# Mutating a minibinder against SsrA-binding protein

The target is SsrA-binding protein from Staphylococcus haemolyticus: MAKKKTKSPGTLAENRKARHDYNIEDTIEAGIALKGTEIKSIRRGSANLKDSYAQVKRGEMFINNMHIAPYEEGNRFNHDPLRSRKLLLHKKEIIKLGERTREIGYSLIPLKLYLKHGQCKVLLGVARGKKIHDKRQALKDKAMKRDVDRAIKDRY

The starting design is a minibinder of 64 residues: DMSEEDVAIFLGDYMEYFKTKKGRKKFLEIAKKELSESNYKLVKKNFLEFMERYGENFEDEEDQ

The site has two parts. The binder's first helix lies against target Ile39, Leu115 and Gly118, beside the positively charged Lys40 and Arg43. Its third helix covers target Leu88 and forms hydrogen bonds with the nearby backbone. All structures and outcomes here come from computation, not from experiment.

1. The first candidate has leucine in place of Glu4 and methionine in place of Tyr54, which together are predicted to weaken binding greatly. In the starting design, binder Glu4 touches target Gly118, while binder Tyr54 rests on target Leu88 and hydrogen-bonds to Lys121 and the Gly31 backbone. The variant cannot be placed reliably, but the loss of tyrosine's ring and hydroxyl is a plausible cause.

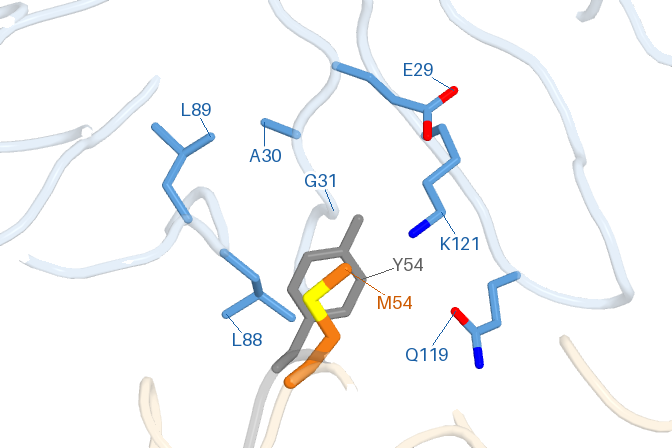
Methionine in place of Tyr54 near target Gly31, Leu88 and Lys121, with the old side chain gray, the new one orange and target residues blue. Only one of the repeated predictions is pictured each time, with dashes for its possible hydrogen bonds; only those that persist from model to model count as bonds in the text.

2. With glutamate in place of both Ala8 and Asp13, and tyrosine in place of Phe58, the candidate underperforms the starting design in predicted binding. Binder Ala8 and Phe58 originally meet target Ile39 and Leu88, respectively, and binder Asp13 only grazes the site. The new contacts are uncertain, though a charge or hydroxyl may be poorly accommodated against these nonpolar side chains.

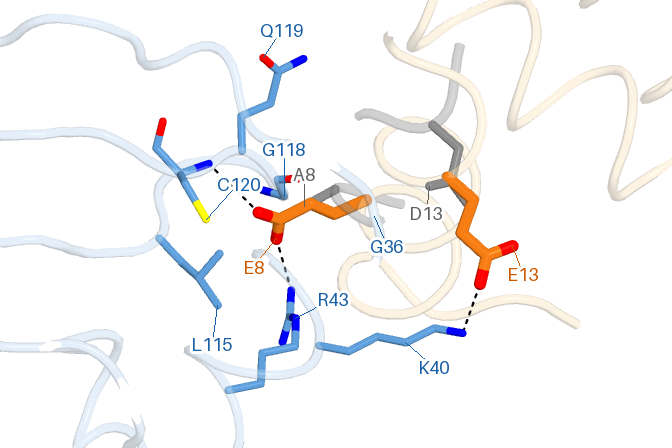
Glutamate in place of Ala8 and Asp13, with target Gly36, Lys40, Arg43 and Leu115.

3. Aspartate in place of Glu4, leucine in place of Ala8 and tyrosine in place of Phe58 are expected to make the binder stick less tightly. The original residues touch target Gly118, Ile39 and Leu88, respectively, and the variant has no dependable bound structure. Tyrosine at binder position 58 recurs from the previous candidate, but neither case isolates its effect.

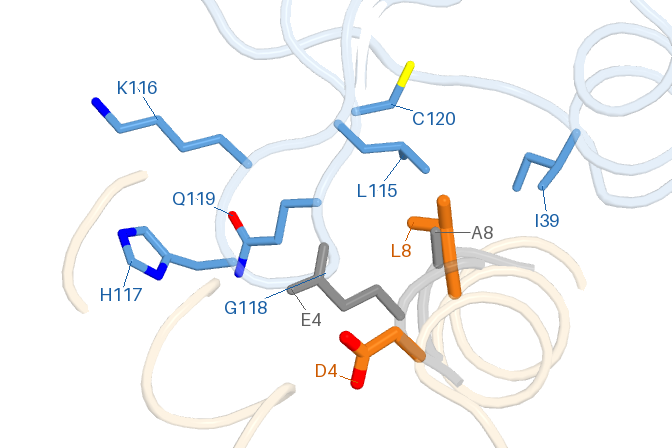
Leucine in place of Ala8 and aspartate in place of Glu4, with target Ile39, Leu115 and Gly118.

4. Threonine in place of Glu5, leucine in place of Ala8 and methionine in place of Ile9 make predicted binding weaker. Binder Glu5 forms a salt bridge with target Arg43, and binder Ala8 and Ile9 both meet target Ile39. Reshaping all three may spoil the first helix's fit, although the model is too uncertain to show how.

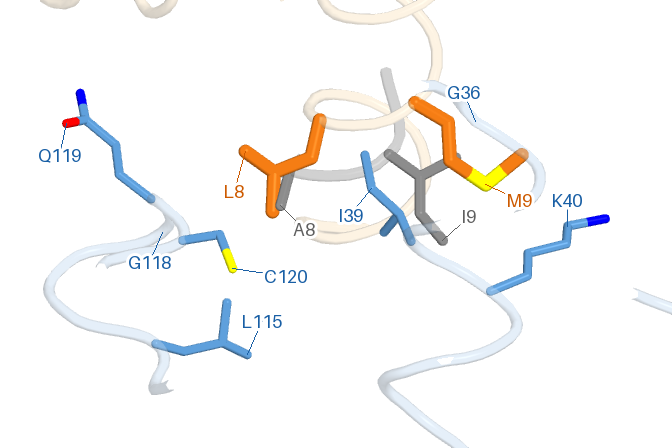
Leucine in place of Ala8 and methionine in place of Ile9, with target Gly36, Ile39 and Lys40.

5. Next come tryptophan in place of Gly12 and glutamate in place of Asp13: modelled binding deteriorates. Both original residues lie at the edge of contact with target Gly36. No clear docking emerges, but glycine may permit a close approach that a large ring obstructs.

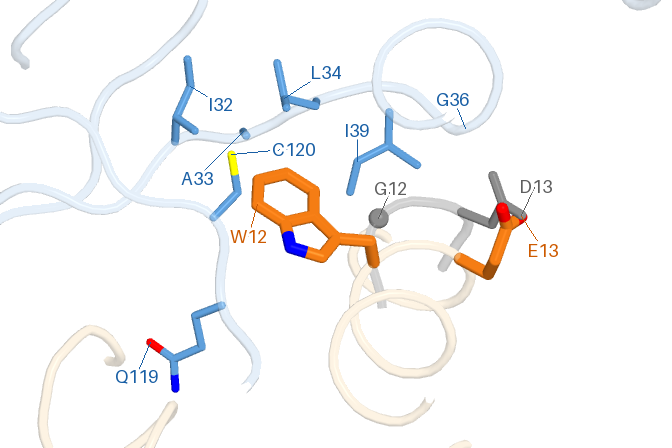
Tryptophan in place of Gly12 and glutamate in place of Asp13, with target Leu34, Gly36 and Ile39.

6. Compared with the starting design, the binder carrying lysine in place of Glu4, tryptophan in place of Asp6 and asparagine in place of Asp13 shows a large loss of predicted affinity. The mutations remove three negative charges, including the one on binder Asp6 that pairs with target Arg43. The new arrangement is unresolved, but attraction to this basic surface plausibly falls.

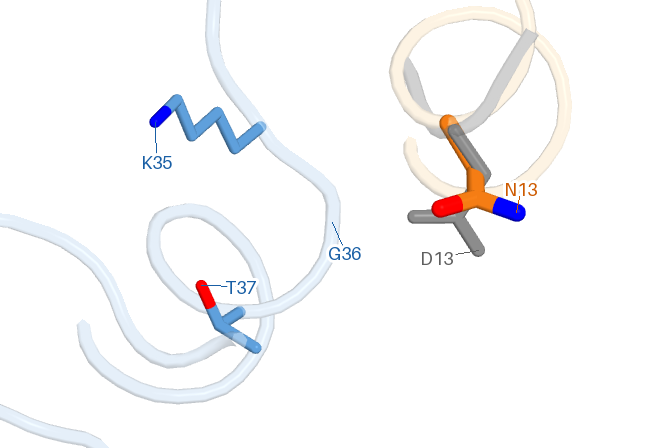
Asparagine in place of Asp13, laid onto the earlier design's pose, with target Lys35, Gly36 and Thr37.

7. Lysine in place of Glu5 and proline in place of Arg53 are predicted to weaken binding sharply. Lysine would put a positive charge beside target Arg43. Proline removes a like charge near target Lys121, but it lacks a backbone amide hydrogen and tends to break helices. Either mutation could be responsible, and there is no trustworthy complex to distinguish them.

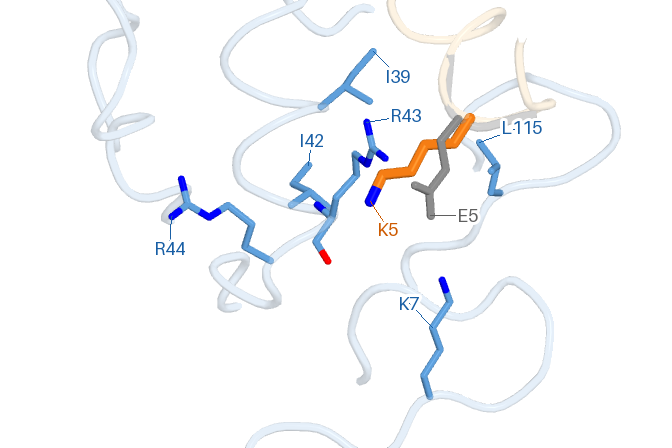
Lysine in place of Glu5, laid onto the earlier design's pose, with target Ile39, Arg43 and Leu115.

8. The candidate with tryptophan in place of Glu5 and tyrosine in place of Asn46 outperforms the starting design in predicted binding. Binder Trp5 gives up the salt bridge, keeps contact with target Arg43 and Leu115, and also reaches Leu12, Ile39 and Ile42. Binder Tyr46 settles against target His117 and Gly118, which asparagine only brushes. Burying more surface appears to outweigh the lost charge pair, although the two rings' contributions cannot be separated. Both mutations are carried forward.

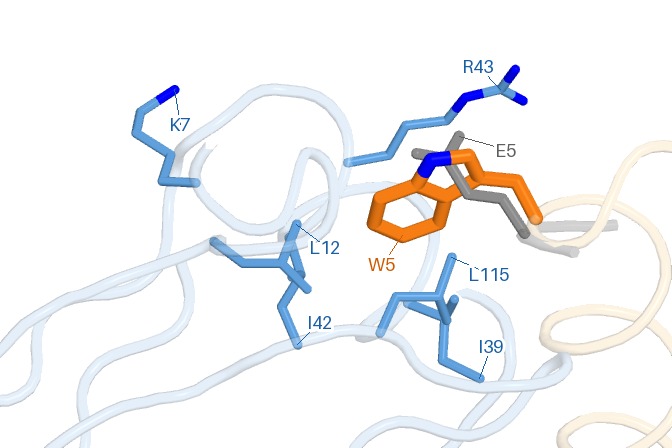
Tryptophan in place of Glu5, with target Leu12, Ile39, Ile42, Arg43 and Leu115.

9. Phenylalanine in place of Glu4 and tyrosine in place of Met15 are expected to make the binder hold less tightly than the best design so far. Binder Phe4 still touches target His117 but loses the hydrogen bond that glutamate now makes to its backbone, and binder Tyr46 loses contact with target Gly118. Binder Tyr15 meets target Ala33 as methionine does, apparently offering no compensation.

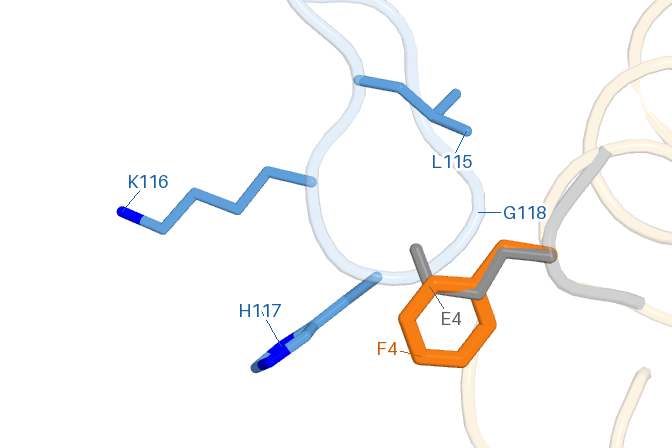
Phenylalanine in place of Glu4, with target His117 and Gly118.

10. Serine in place of Ile9 and threonine in place of Glu56 make computed binding weaker. Binder Ser9 still touches target Ile39 and Lys40, but has less nonpolar surface to offer. Binder Glu56 hydrogen-bonds to target His90, whereas the shorter threonine finds no lasting partner. Either difference could explain the decline.

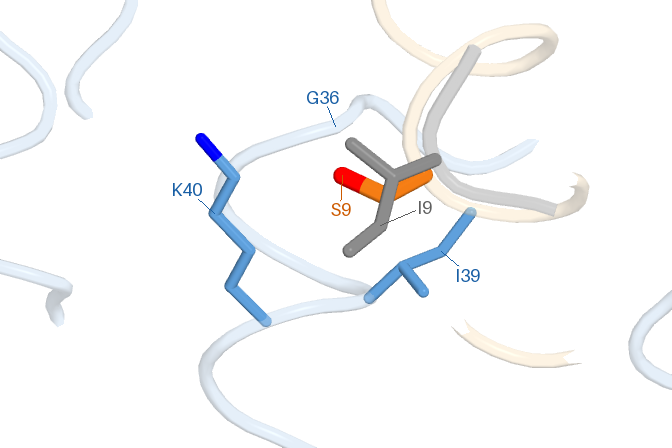
Serine in place of Ile9, with target Gly36, Ile39 and Lys40.

11. This candidate has aspartate in place of Trp5, alanine in place of Glu49 and threonine in place of Glu56: predicted binding deteriorates severely. Binder Glu49 is peripheral, so the likelier causes are the loss of the ring against target Ile39 and Leu115 and of the hydrogen bond to target His90. The variant's own contacts cannot be established.

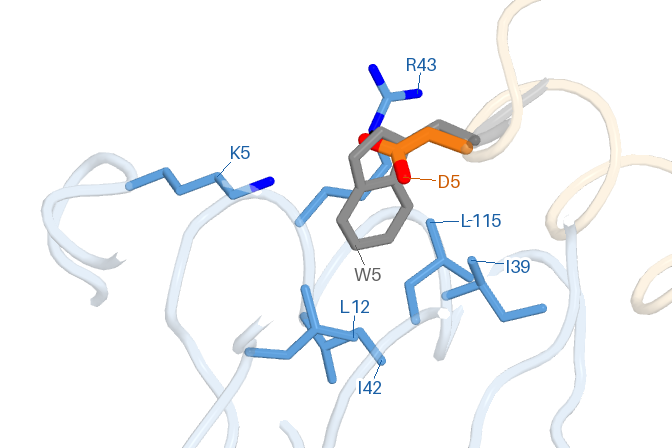
Aspartate in place of Trp5, with target Ile39, Ile42, Arg43 and Leu115.

12. Compared with the best design so far, the binder carrying glutamine in place of Ala8, threonine in place of Phe50 and arginine in place of Glu62 shows a gain in predicted affinity. Binder Gln8 keeps alanine's contacts with target Ile39 and Gly118, reaches Gln119 and hydrogen-bonds to the Gly118 backbone. Binder Met15 also gains contact with target Leu34 and Lys35. These additions may offset the losses: binder Thr50 lacks phenylalanine's contact with target Leu88, and binder Glu4 and Asp13 lose hydrogen bonds to the target backbone. Binder position 62 has no stable contact before or after. All three mutations are kept.

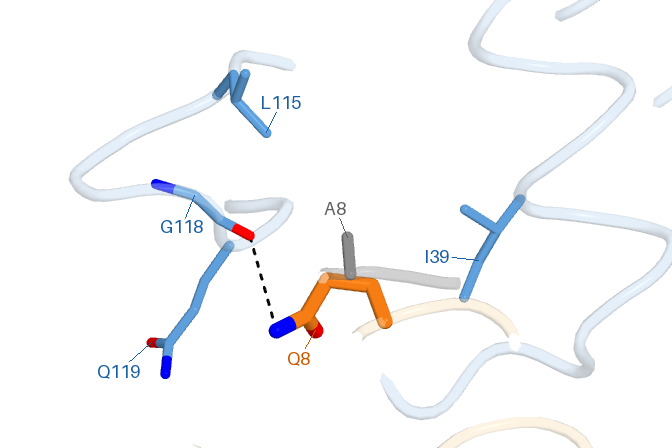
Glutamine in place of Ala8, with target Ile39, Gly118 and Gln119.

13. Aspartate in place of Tyr46, leucine in place of Arg53 and methionine in place of Phe58 are predicted to weaken binding greatly. In the best design so far, binder Arg53 forms a salt bridge with target Glu29, binder Phe58 covers target Leu88, and binder Tyr46 now only skims the site. The variant's position is uncertain, but removing the charge pair and the ring over target Leu88 could both be costly.

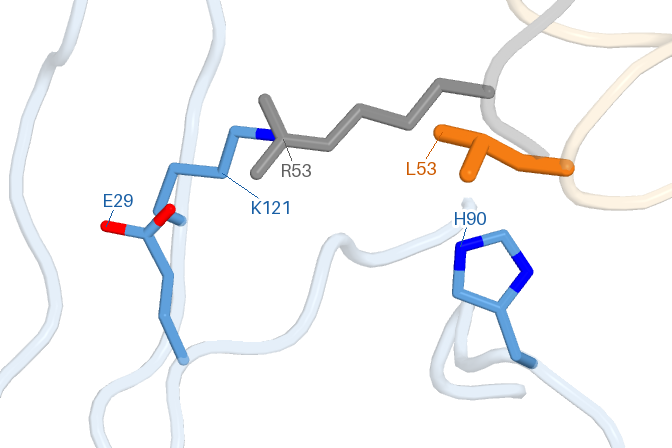
Leucine in place of Arg53, with target Glu29, His90 and Lys121.

14. The candidate with leucine in place of Glu4 and tyrosine in place of Gln8 outperforms the best design so far in modelled binding. Binder Tyr8 retains contact with target Ile39 and Gln119, and lies against Cys120, hydrogen-bonding to its backbone instead of that of Gly118. Binder Leu4 scarcely reaches target Gly118, which glutamate contacts, and binder Trp5 loses target Leu12. Tyrosine therefore seems the likelier contributor, though it is not tested alone. Both mutations are carried forward.

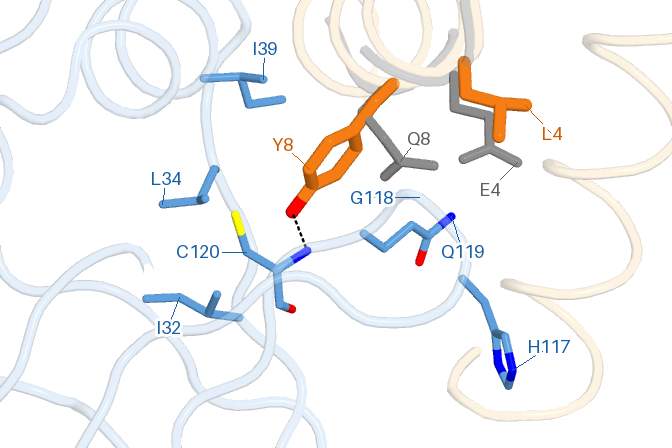
Tyrosine in place of Gln8 and leucine in place of Glu4, with target Ile39, Gly118, Gln119 and Cys120.

15. Leucine in place of Tyr8 and valine in place of Asn57 are expected to make the binder stick far less tightly. Binder Leu8 keeps only the contact with target Ile39. Binder Val57 touches target Leu88 and His90, but asparagine's hydrogen bonds to target Lys86 and Leu89 are gone. Binder Trp5 and Tyr46 regain some contact, yet packing alone seems unable to replace the lost bonds.

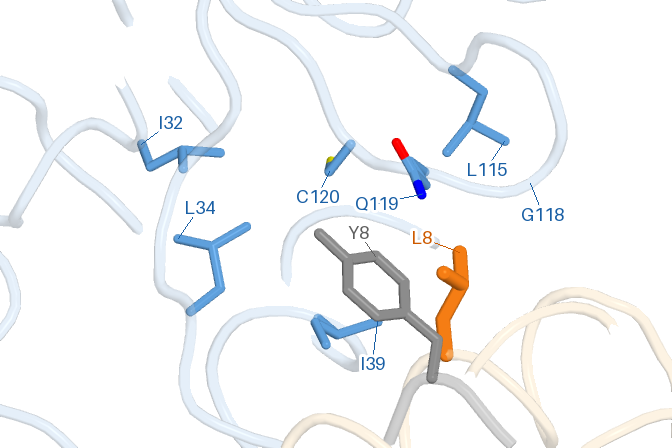
Leucine in place of Tyr8, with target Ile39, Gln119 and Cys120.

16. Tyrosine in place of Gly12 and isoleucine in place of Arg53 make predicted binding much weaker. Isoleucine cannot preserve the salt bridge to target Glu29, and tyrosine may crowd the target from Leu34 to Gly36. Both explanations agree with earlier candidates, but no reliable structure confirms them.

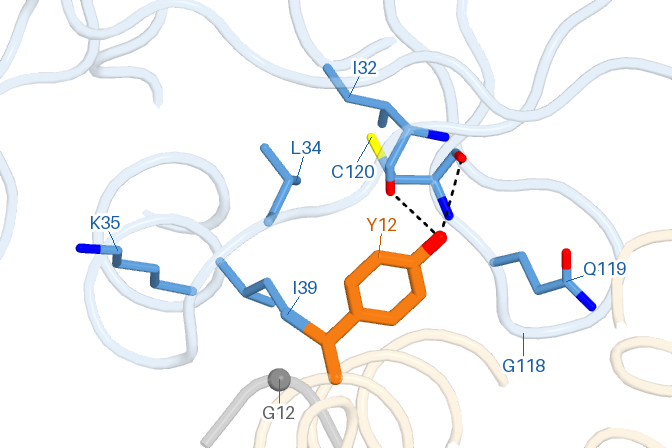
Tyrosine in place of Gly12, with target Leu34, Lys35 and Ile39.

17. This candidate combines leucine in place of Ile9, histidine in place of Tyr46 and phenylalanine in place of Glu61: computed binding deteriorates sharply. Binder Ile9 fits against target Gly36, Ile39 and Lys40, while the other two original residues make little or no contact. The variant has no well-defined placement, and the old contacts do not explain so large a loss.

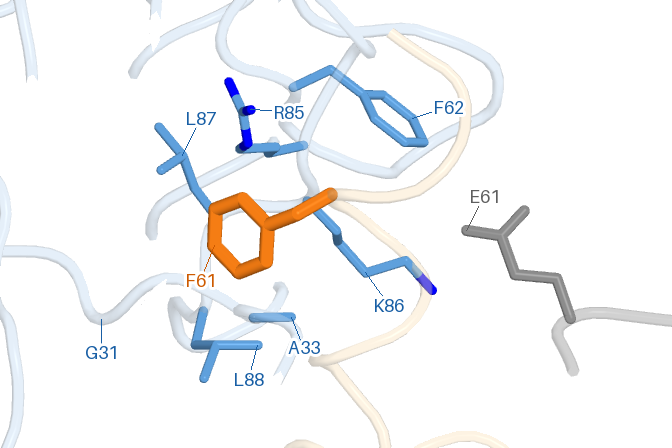
Phenylalanine in place of Glu61, laid onto the earlier design's pose, with target Lys86, Leu87 and Leu88.

The best design overall is candidate 14: DMSLWDVYIFLGDYMEYFKTKKGRKKFLEIAKKELSESNYKLVKKYFLETMERYGENFEDERDQ

It differs from the start at binder Leu4, Trp5, Tyr8, Tyr46, Thr50 and Arg62. It is predicted to bind far better than the starting design, and its interface is modelled with confidence.

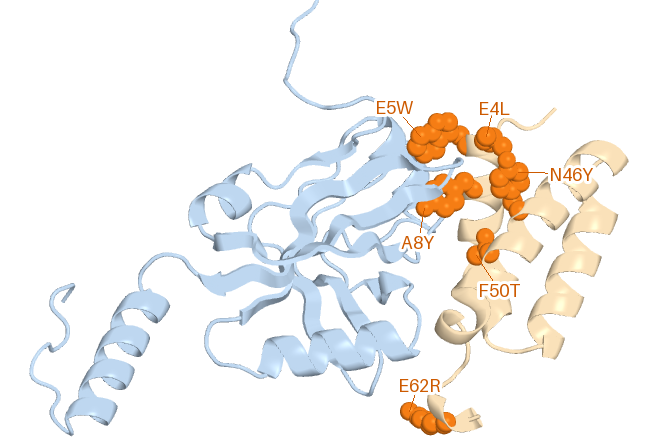
The whole final complex, with the target pale blue, the binder pale orange and the side chains that differ from the start as orange spheres.

On the binder's first helix, the predictions favor broad nonpolar contact around target Ile39. Binder position 5 suits a large aromatic side chain that also reaches target Arg43 and Leu115. Position 8 suits one that both packs and hydrogen-bonds to the target backbone, as glutamine and tyrosine do. Binder Ile9 and Met15 extend the nonpolar face, while Gly12 appears to allow a close approach.

On the third helix, the predictions favor keeping binder Tyr54, Asn57 and Phe58 around target Leu88, with the first two also supplying hydrogen bonds. Polar residues border this patch: binder Arg53 pairs with target Glu29, binder Thr50 hydrogen-bonds to target Gln119, and binder Glu56 lies against target Lys91.

The predictions disfavor bulky rings at binder position 12, leucine or glutamate at 8, small polar residues at 5 or 9, and proline or other nonpolar replacements for the third helix's hydrogen-bonding and salt-bridging residues. Stripping several negative charges from the first helix also fares poorly. Because every candidate combines mutations, each preference for a single position remains an inference.